The starting design is a nanobody that sits with all three CDR loops against its target, an acylphosphatase-like domain-containing protein from Lipomycetaceae. Every structure and binding outcome here is computed; none has been measured.

The target sequence is MESGVRRIRYEVTGYVQAVGYRRYVEKLAKDIGDITGFACNTVYGSVRGEAQTEFPDALNRFVEGLRVGTEQSKIENVEINNMPALPNETEFTIKKGVF

The nanobody starts as QVQLVESGGGLVQAGGSLRLSCAASGSSISSYRVGWYRQAPGKQRELVAVINTEGKTNYADSVEGRSTISSDNAKNTVYLQLSSLKPEDTAVYYCNARPGLGLNPDGPGVYWGQGTQVTVSS

The predicted pose of the binder on its target:
């Protein structure tokens, strides 16, 4: 595996469902470039997901962007944990299921 | 299928600049995520910079602020401009074209060039 590949698991709490937040996160990843992963609503009202990139600075910008959100959202906390990379992930998606 | 040819390497003094070119043939380079990699003797290959199919760019920390990757789709060529060169930048530089955002450098439809040597003297 190439040096610098990092993957995180994240969870965003606050007023983050039904306010365009998952689409905001998808656009955030796409605008930064070179980020794969997903965003998904939870049954608890939060948004959970994973993000992976070959560029540590890109991942840092993604995490900073999670704390910004949309005008309609209110971010109370962003929890981040490192996790092993996935070798064949090719996109950033919005998952419709709950987790 | 695409073929990639790098050029623009050479011997340069520290503090100098070079522009590396990755010329593609057989397919439009704009359909690929194009990366520049480098490998110094005895070291692992490292990713230097990327431009994706939507034109978004990312850079390794080691060259951030000293490099610019860009695409000229009319010439079917991706460039890597390196400035403020240091002896640590001495390496063979390779370009790589791969479909989409996939992180697997050995996946289907991945193409590599032959490399171009950059040597930075102090």
């Amino acid at each position: 595996m190439e040096s610098g590949v990092r993957r995180i698991r994240y969870e965003v709490t606050g007023y983050v469902q039904a306010v365009g937040y998952r689409r905001y996160v998808e656009k955030l990843a796409k605008d930064i470039g070179d980020i794969t992963g997903f965003a998904c609503n939870t049954v608890y009202g939060s948004v959970r997901g994973e993000a992976q990139t070959e560029f540590p600075d890109a991942l840092n910008r993604f995490v900073e962007g999670l704390r910004v959100g949309t005008e309609q959202s209110k971010i109370e906390n962003v929890e981040i944990n490192n996790m092993p990379a996935l070798p064949n992930e090719t996109e950033f998606t919005i998952k419709k299921g709950v987790f | 299928q695409v073929q990639l040819v790098e050029s623009g390497g050479g011997l340069v003094q520290a503090g100098g600049s070079l522009r590396l070119s990755c010329a593609a043939s057989g397919s439009s380079i704009s359909s690929y995520r194009v990366g520049w990699y480098r490998q110094a003797p005895g070291k692992q290959r490292e990713l230097v910079a990327v431009i994706n199919t939507e034109g978004k760019t990312n850079y390794a920390d080691s060259v951030e602020g000293r490099s610019t990757i860009s695409s000229d789709n009319a010439k079917n060529t991706v460039y890597l401009q390196l400035s403020s060169l240091k002896p640590e930048d001495t390496a063979v530089y390779y370009c790589n074209a791969r479909p989409g955002l996939g992180l697997n450098p050995d996946g289907p439809g991945v193409y590599w060039g032959q490399g171009t040597q950059v040597t930075v003297s102090s």

Numbering runs sequentially along each chain, rather than by an antibody scheme. The binder's Arg33 forms salt bridges with target Asp34 and Glu54, and its Arg98 also pairs with Glu54. Binder Leu47, Val50 and Asn58 lie against target Phe55, while Leu101 and Leu103 reach a neighboring surface that includes target Val5, Thr36 and Thr90. Each variant is made from, and compared with, the best design so far, called the baseline.

What does Arg33→Tyr do in CDR1, where the arginine bridges target Asp34 and Glu54? It is predicted to destabilize the complex, and no reliable binding arrangement emerges. A neutral ring probably cannot substitute for a positive charge between two carboxylates.

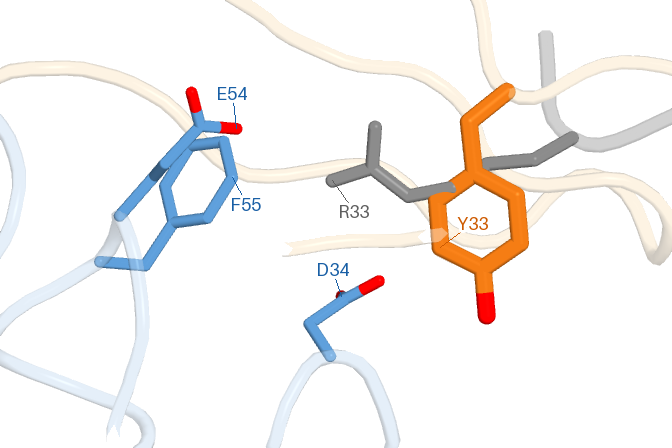
Arg33→Tyr is shown near target Asp34, Glu54 and Phe55, with the old side chain gray, the new one orange and target residues blue. In every panel, a dashed line is a polar contact in that particular model; the discussion ignores those that don't recur across predictions.

How does Arg33→Lys fare against the same two acids? Predicted affinity rises, and this becomes the baseline. Lysine keeps both salt bridges, binder Leu101 gains a backbone hydrogen bond with target Thr90, and Leu103 meets target Thr53. The charge seems to be what matters, and the slimmer group may let CDR3 settle closer.

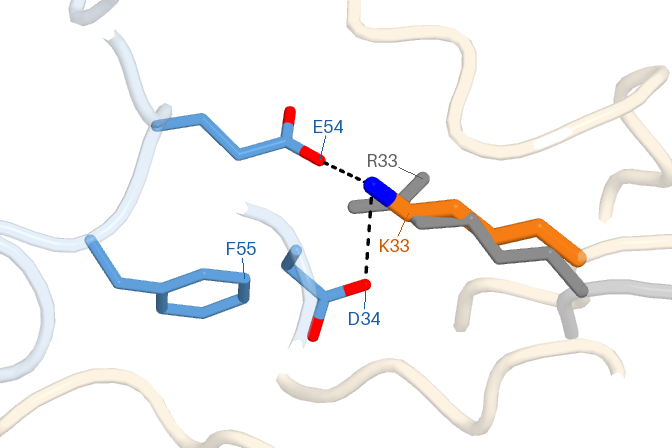
Arg33→Lys appears with target Asp34, Glu54 and Phe55.

What follows from Asn52→Ser/Tyr59→Leu/Gly100→Lys? The two CDR2 residues graze the target, Asn52 at Gly33 and Asp34 and Tyr59 at Phe55, while Gly100 in CDR3 brushes Thr90. The calculation strongly disfavors this variant and cannot place it with confidence. Such light contacts explain little, and no single replacement can be blamed.

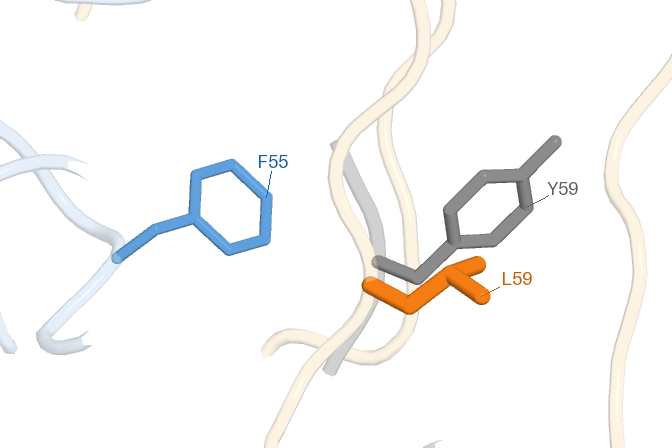
Tyr59→Leu is drawn beside target Phe55.

Consider Pro99→Arg in CDR3: what comes of replacing a proline that only skims target Thr90? Predicted affinity falls sharply, with no dependable model of the complex. The contacts do not account for this; the loop's shape in this particular baseline may be involved.

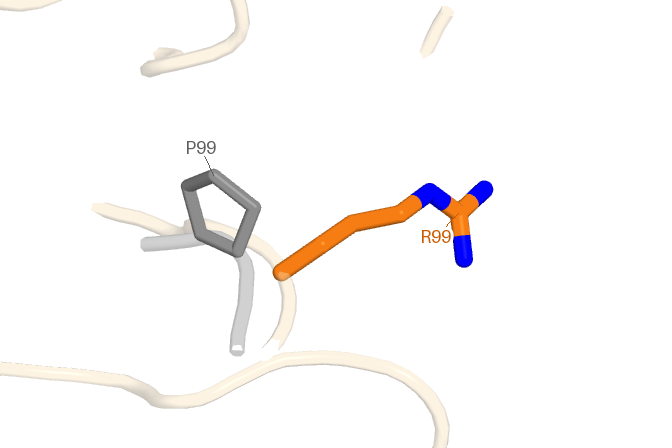
Pro99→Arg is shown, with no target residue close enough to draw.

How does the complex respond to Lys56→Arg/Leu101→Ile/Pro105→Phe? In CDR2, Lys56 rests on target Asp31 and Gly33. In CDR3, Leu101 lies against Thr36 and makes its backbone bond to Thr90, while Pro105 has no lasting contact.

The combination is predicted to stabilize the complex and is carried forward. The binder shifts: Arg56 now lies on target Phe55, Ile101 grazes Gly33 and Asp34, and Phe105 has no steady partner. Binder Asn52 gains a hydrogen bond to Asp34 and contact with Phe55, and Lys33 leans on Glu54. Meanwhile, Leu47 leaves Phe55, and Asn58 loses its hydrogen bonds to Asp34 and Arg61. The new seating may be the benefit, but the credit cannot be divided among the replacements.

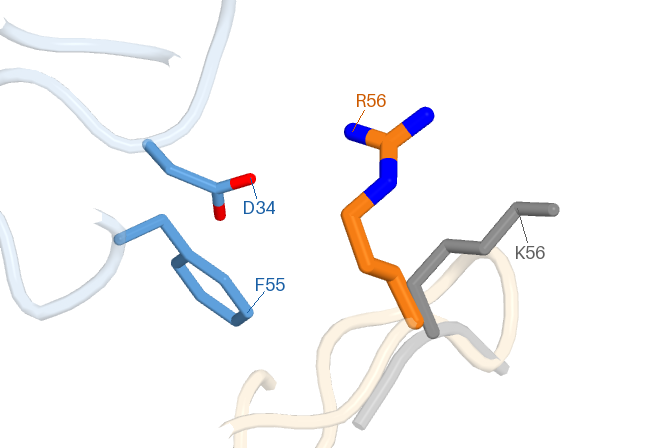
Lys56→Arg is shown with target Asp34 and Phe55, the old binder laid onto the new pose.

What happens with Val50→Tyr, at a CDR2 position nestled against target Glu54 and Phe55? The variant is heavily disfavored by the calculation, which finds no convincing fit. A space that suits valine is likely too tight for a phenol ring.

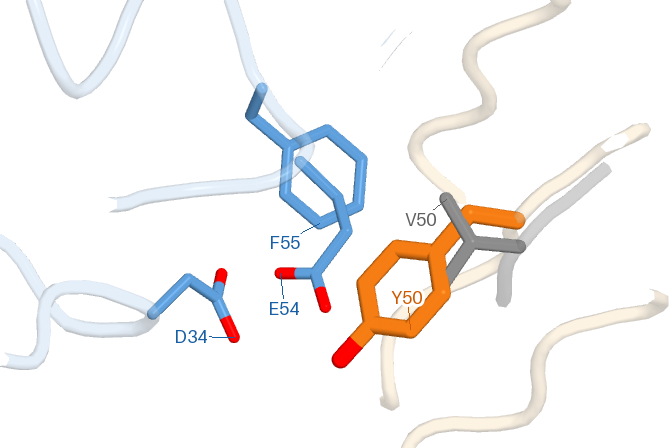
Val50→Tyr appears with target Asp34, Glu54 and Phe55.

Binder Asn52 now hydrogen-bonds to target Asp34 and sits against both it and Phe55, so what does Asn52→Val do? It is predicted to destabilize the complex greatly, leaving the binder's placement uncertain. Valine is similar in size, but its side chain cannot donate a hydrogen bond, which plausibly leaves the carboxylate short of a partner.

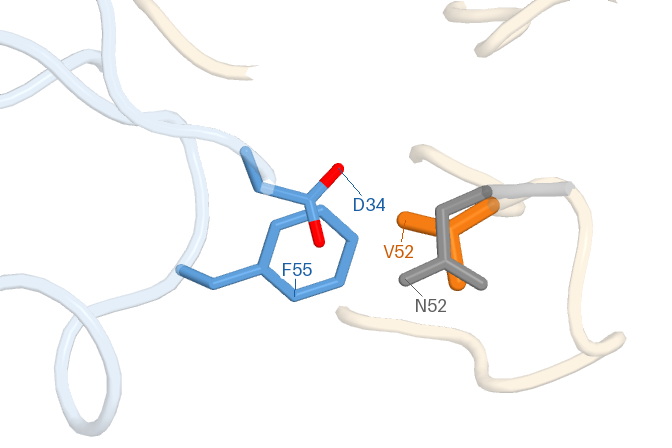
Asn52→Val is shown with target Asp34 and Phe55, the variant laid onto the earlier design's pose.

And Asn52→Tyr, at the same contact with Asp34 and Phe55? Predicted affinity falls steeply, again without a trustworthy arrangement. Tyrosine can donate a hydrogen bond, but from much farther out. Together, the two variants suggest that this position needs both compactness and a well-placed donor.

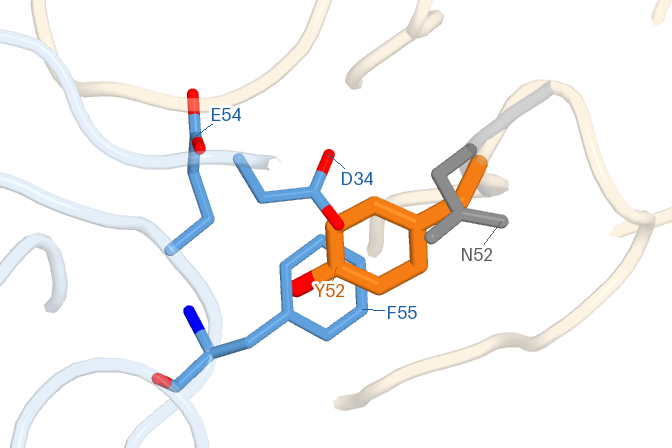
Asn52→Tyr is shown with target Asp34, Glu54 and Phe55, the variant laid onto the earlier design's pose.

What is the effect of Pro108→Gly, where CDR3 lightly meets target Thr90? Predicted affinity is essentially unchanged, and the baseline stays. Glycine makes the same glancing contact, so the proline ring appears to contribute little.

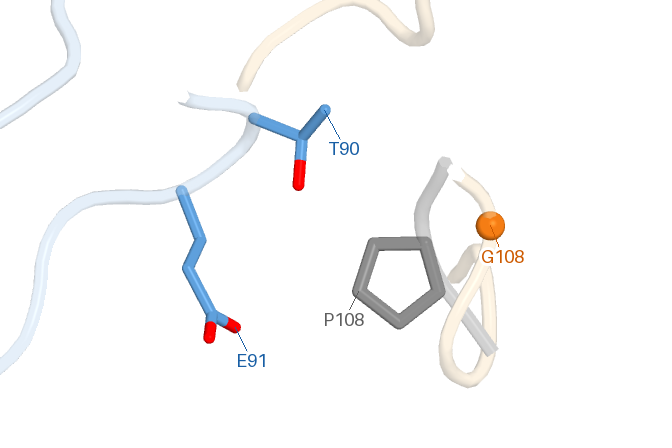
Pro108→Gly is drawn near target Thr90 and Glu91.

How does Asn58→Tyr fare in CDR2, where the asparagine hydrogen-bonds to the backbone of target Glu54 and rests on Phe55? The calculation disfavors it by a wide margin and yields no credible complex. The ring probably crowds this spot while giving up the amide's short reach to the backbone.

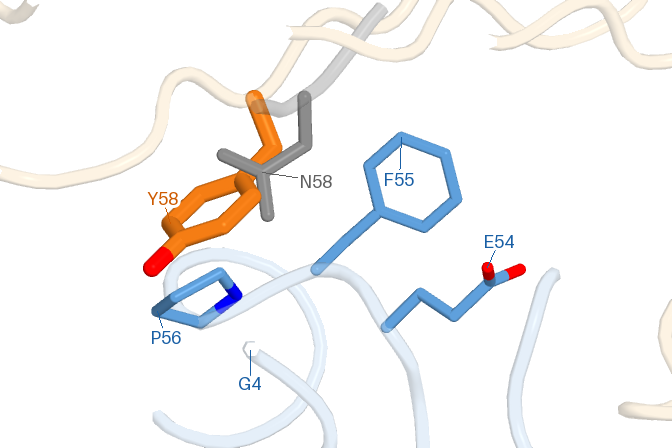
Asn58→Tyr appears with target Gly4, Glu54, Phe55 and Pro56.

What does Pro99→Arg do on the present baseline, where the proline still just brushes target Thr90? This time predicted affinity rises, and the replacement is kept. Arg99 has no steady target contact, so no direct interaction explains the gain. Its effect evidently depends on context, perhaps the altered CDR3 and shifted seating.

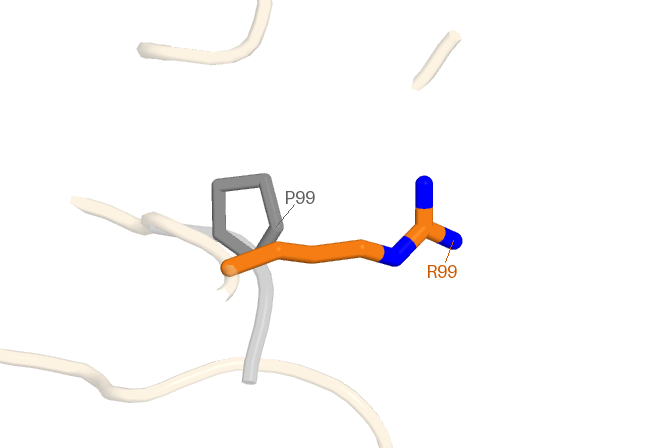
Pro99→Arg is shown with the old binder laid onto the new pose and no target residue close enough to draw.

Binder Phe105 by now makes faint contact with target Met1 and Glu54; what comes of Phe105→Met? The replacement is predicted to destabilize the complex. Methionine holds no lasting contact, suggesting that the rigid ring occupies this edge better than a flexible chain, though the contacts lost are slight.

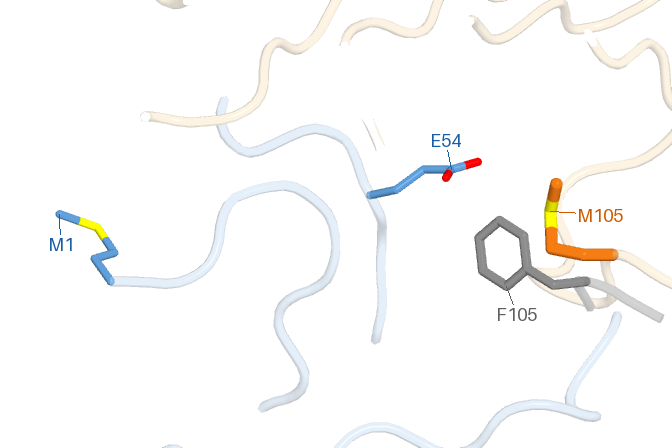
Phe105→Met is drawn with target Met1 and Glu54.

What about Ser28→Thr, at a CDR1 position with no regular target contact? The calculation is about indifferent, so serine stays. Threonine also makes no steady contact, and its extra methyl group presumably has nothing to act on.

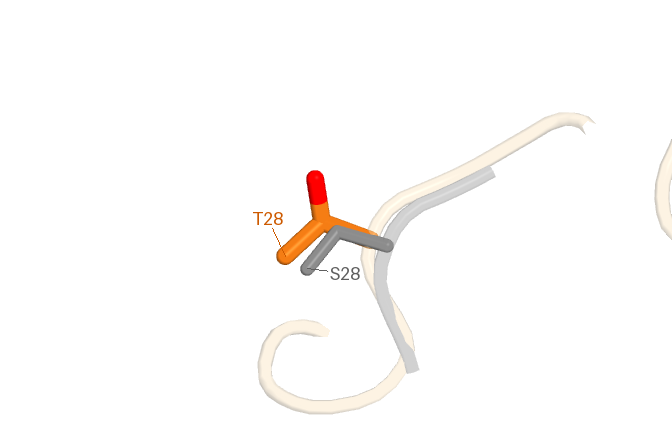
Ser28→Thr is shown, with no target residue near enough to draw.

How does Glu54→Leu/Leu103→Ala turn out? The binder's own Glu54, in CDR2, has no stable contact, while Leu103 lies against target Val5 and Glu54. The pair is favored by the calculation and becomes the baseline. Leu54 also lacks a steady partner, Ala103 keeps only the Val5 contact, and binder Phe105 now reaches Val5 too. A smaller residue may make room for that ring, and removing a negative charge may suit this acidic surface, but neither replacement is tested alone.

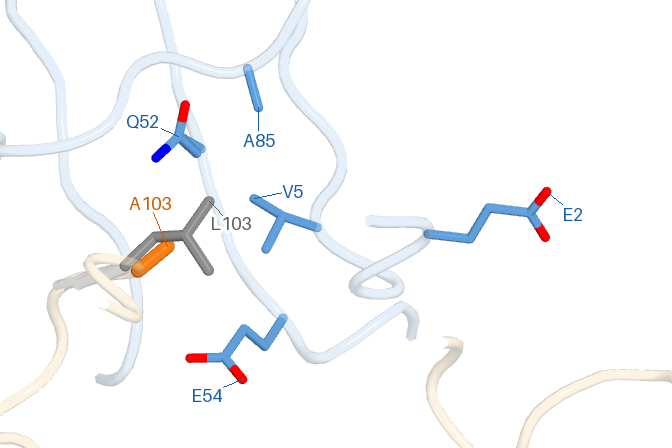
Leu103→Ala appears with target Glu2, Val5, Gln52, Glu54 and Ala85.

What results from Asn58→Asp/Gly102→Arg? Binder Asn58 bonds to the backbone of target Glu54 and touches Phe55 and Pro56, while Gly102 skims Thr36, Glu54 and Glu89. Predicted affinity falls a long way, and the binder has no well-defined position. Aspartate would trade a hydrogen-bond donor for a negative charge near target Glu54, and arginine may not fit where glycine did; either or both could be responsible.

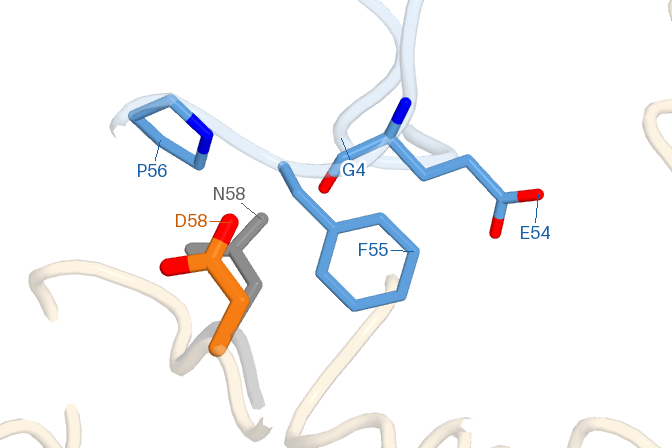
Asn58→Asp is shown with target Gly4, Glu54, Phe55 and Pro56, the variant laid onto the earlier design's pose.

What does Ala103→Asn do, where the alanine rests on target Val5? It is disfavored by the calculation, so alanine stays. Yet asparagine keeps that contact and adds hydrogen bonds to target Gln52 and the backbone of Leu86, while binder Arg56 gains contact with Ala58. The contacts do not explain the loss; possibly the new bonds fail to repay the cost of stripping water from the amide.

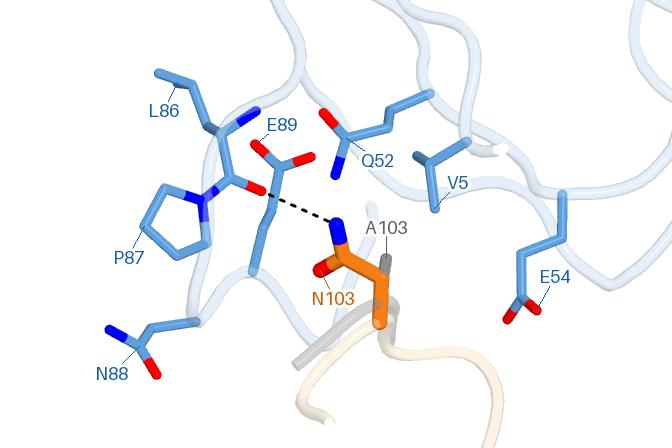
Ala103→Asn is drawn with target Val5, Gln52, Glu54, Leu86, Pro87, Asn88 and Glu89.

The best design overall carries Arg33→Lys/Glu54→Leu/Lys56→Arg/Pro99→Arg/Leu101→Ile/Leu103→Ala/Pro105→Phe. Its predicted affinity is far above that of the start, and its interface is modelled with confidence.

Its sequence is QVQLVESGGGLVQAGGSLRLSCAASGSSISSYKVGWYRQAPGKQRELVAVINTLGRTNYADSVEGRSTISSDNAKNTVYLQLSSLKPEDTAVYYCNARRGIGANFDGPGVYWGQGTQVTVSS

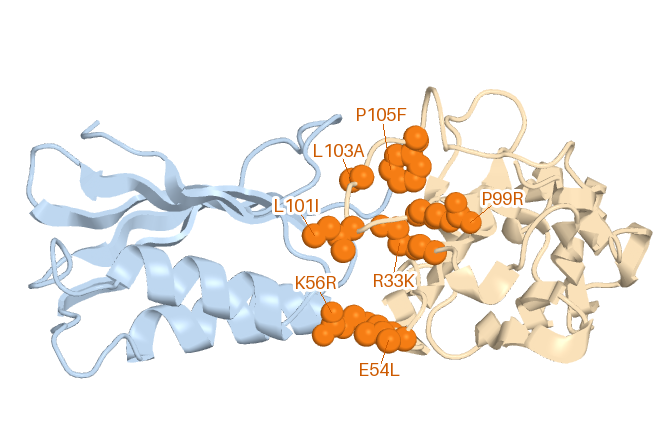
The whole final complex is shown with the target pale blue, the binder pale orange and side chains that differ from the start as orange spheres.

For this target, the predictions favor positive charge facing its acidic residues. Binder Lys33 and Arg98 pair with target Glu54, and Arg56 pairs with Asp34 and Asp57, although it also comes near the like-charged Arg61. Around target Phe55 they favor compact side chains: valine at binder position 50, and asparagines at 52 and 58 that hydrogen-bond to Asp34 and the Glu54 backbone.

In CDR3, the favored design sets Ile101 against target Asp34 and Thr36, a small nonpolar Ala103 against Val5, and an aromatic Phe105 against Met1, Ser3 and Val5. The binder's framework also holds the target's N-terminus, with backbone hydrogen bonds from Arg45 and Leu47 to Glu2, although these contacts are not probed by replacement.

The predictions argue against losing the charge at binder position 33, putting bulky rings at 50, 52 or 58, removing the donor at 52, and placing a polar amide at 103. Positions 28 and 108 tolerate the replacements tried, while arginine at 99 is favored only in the later of the two settings tested.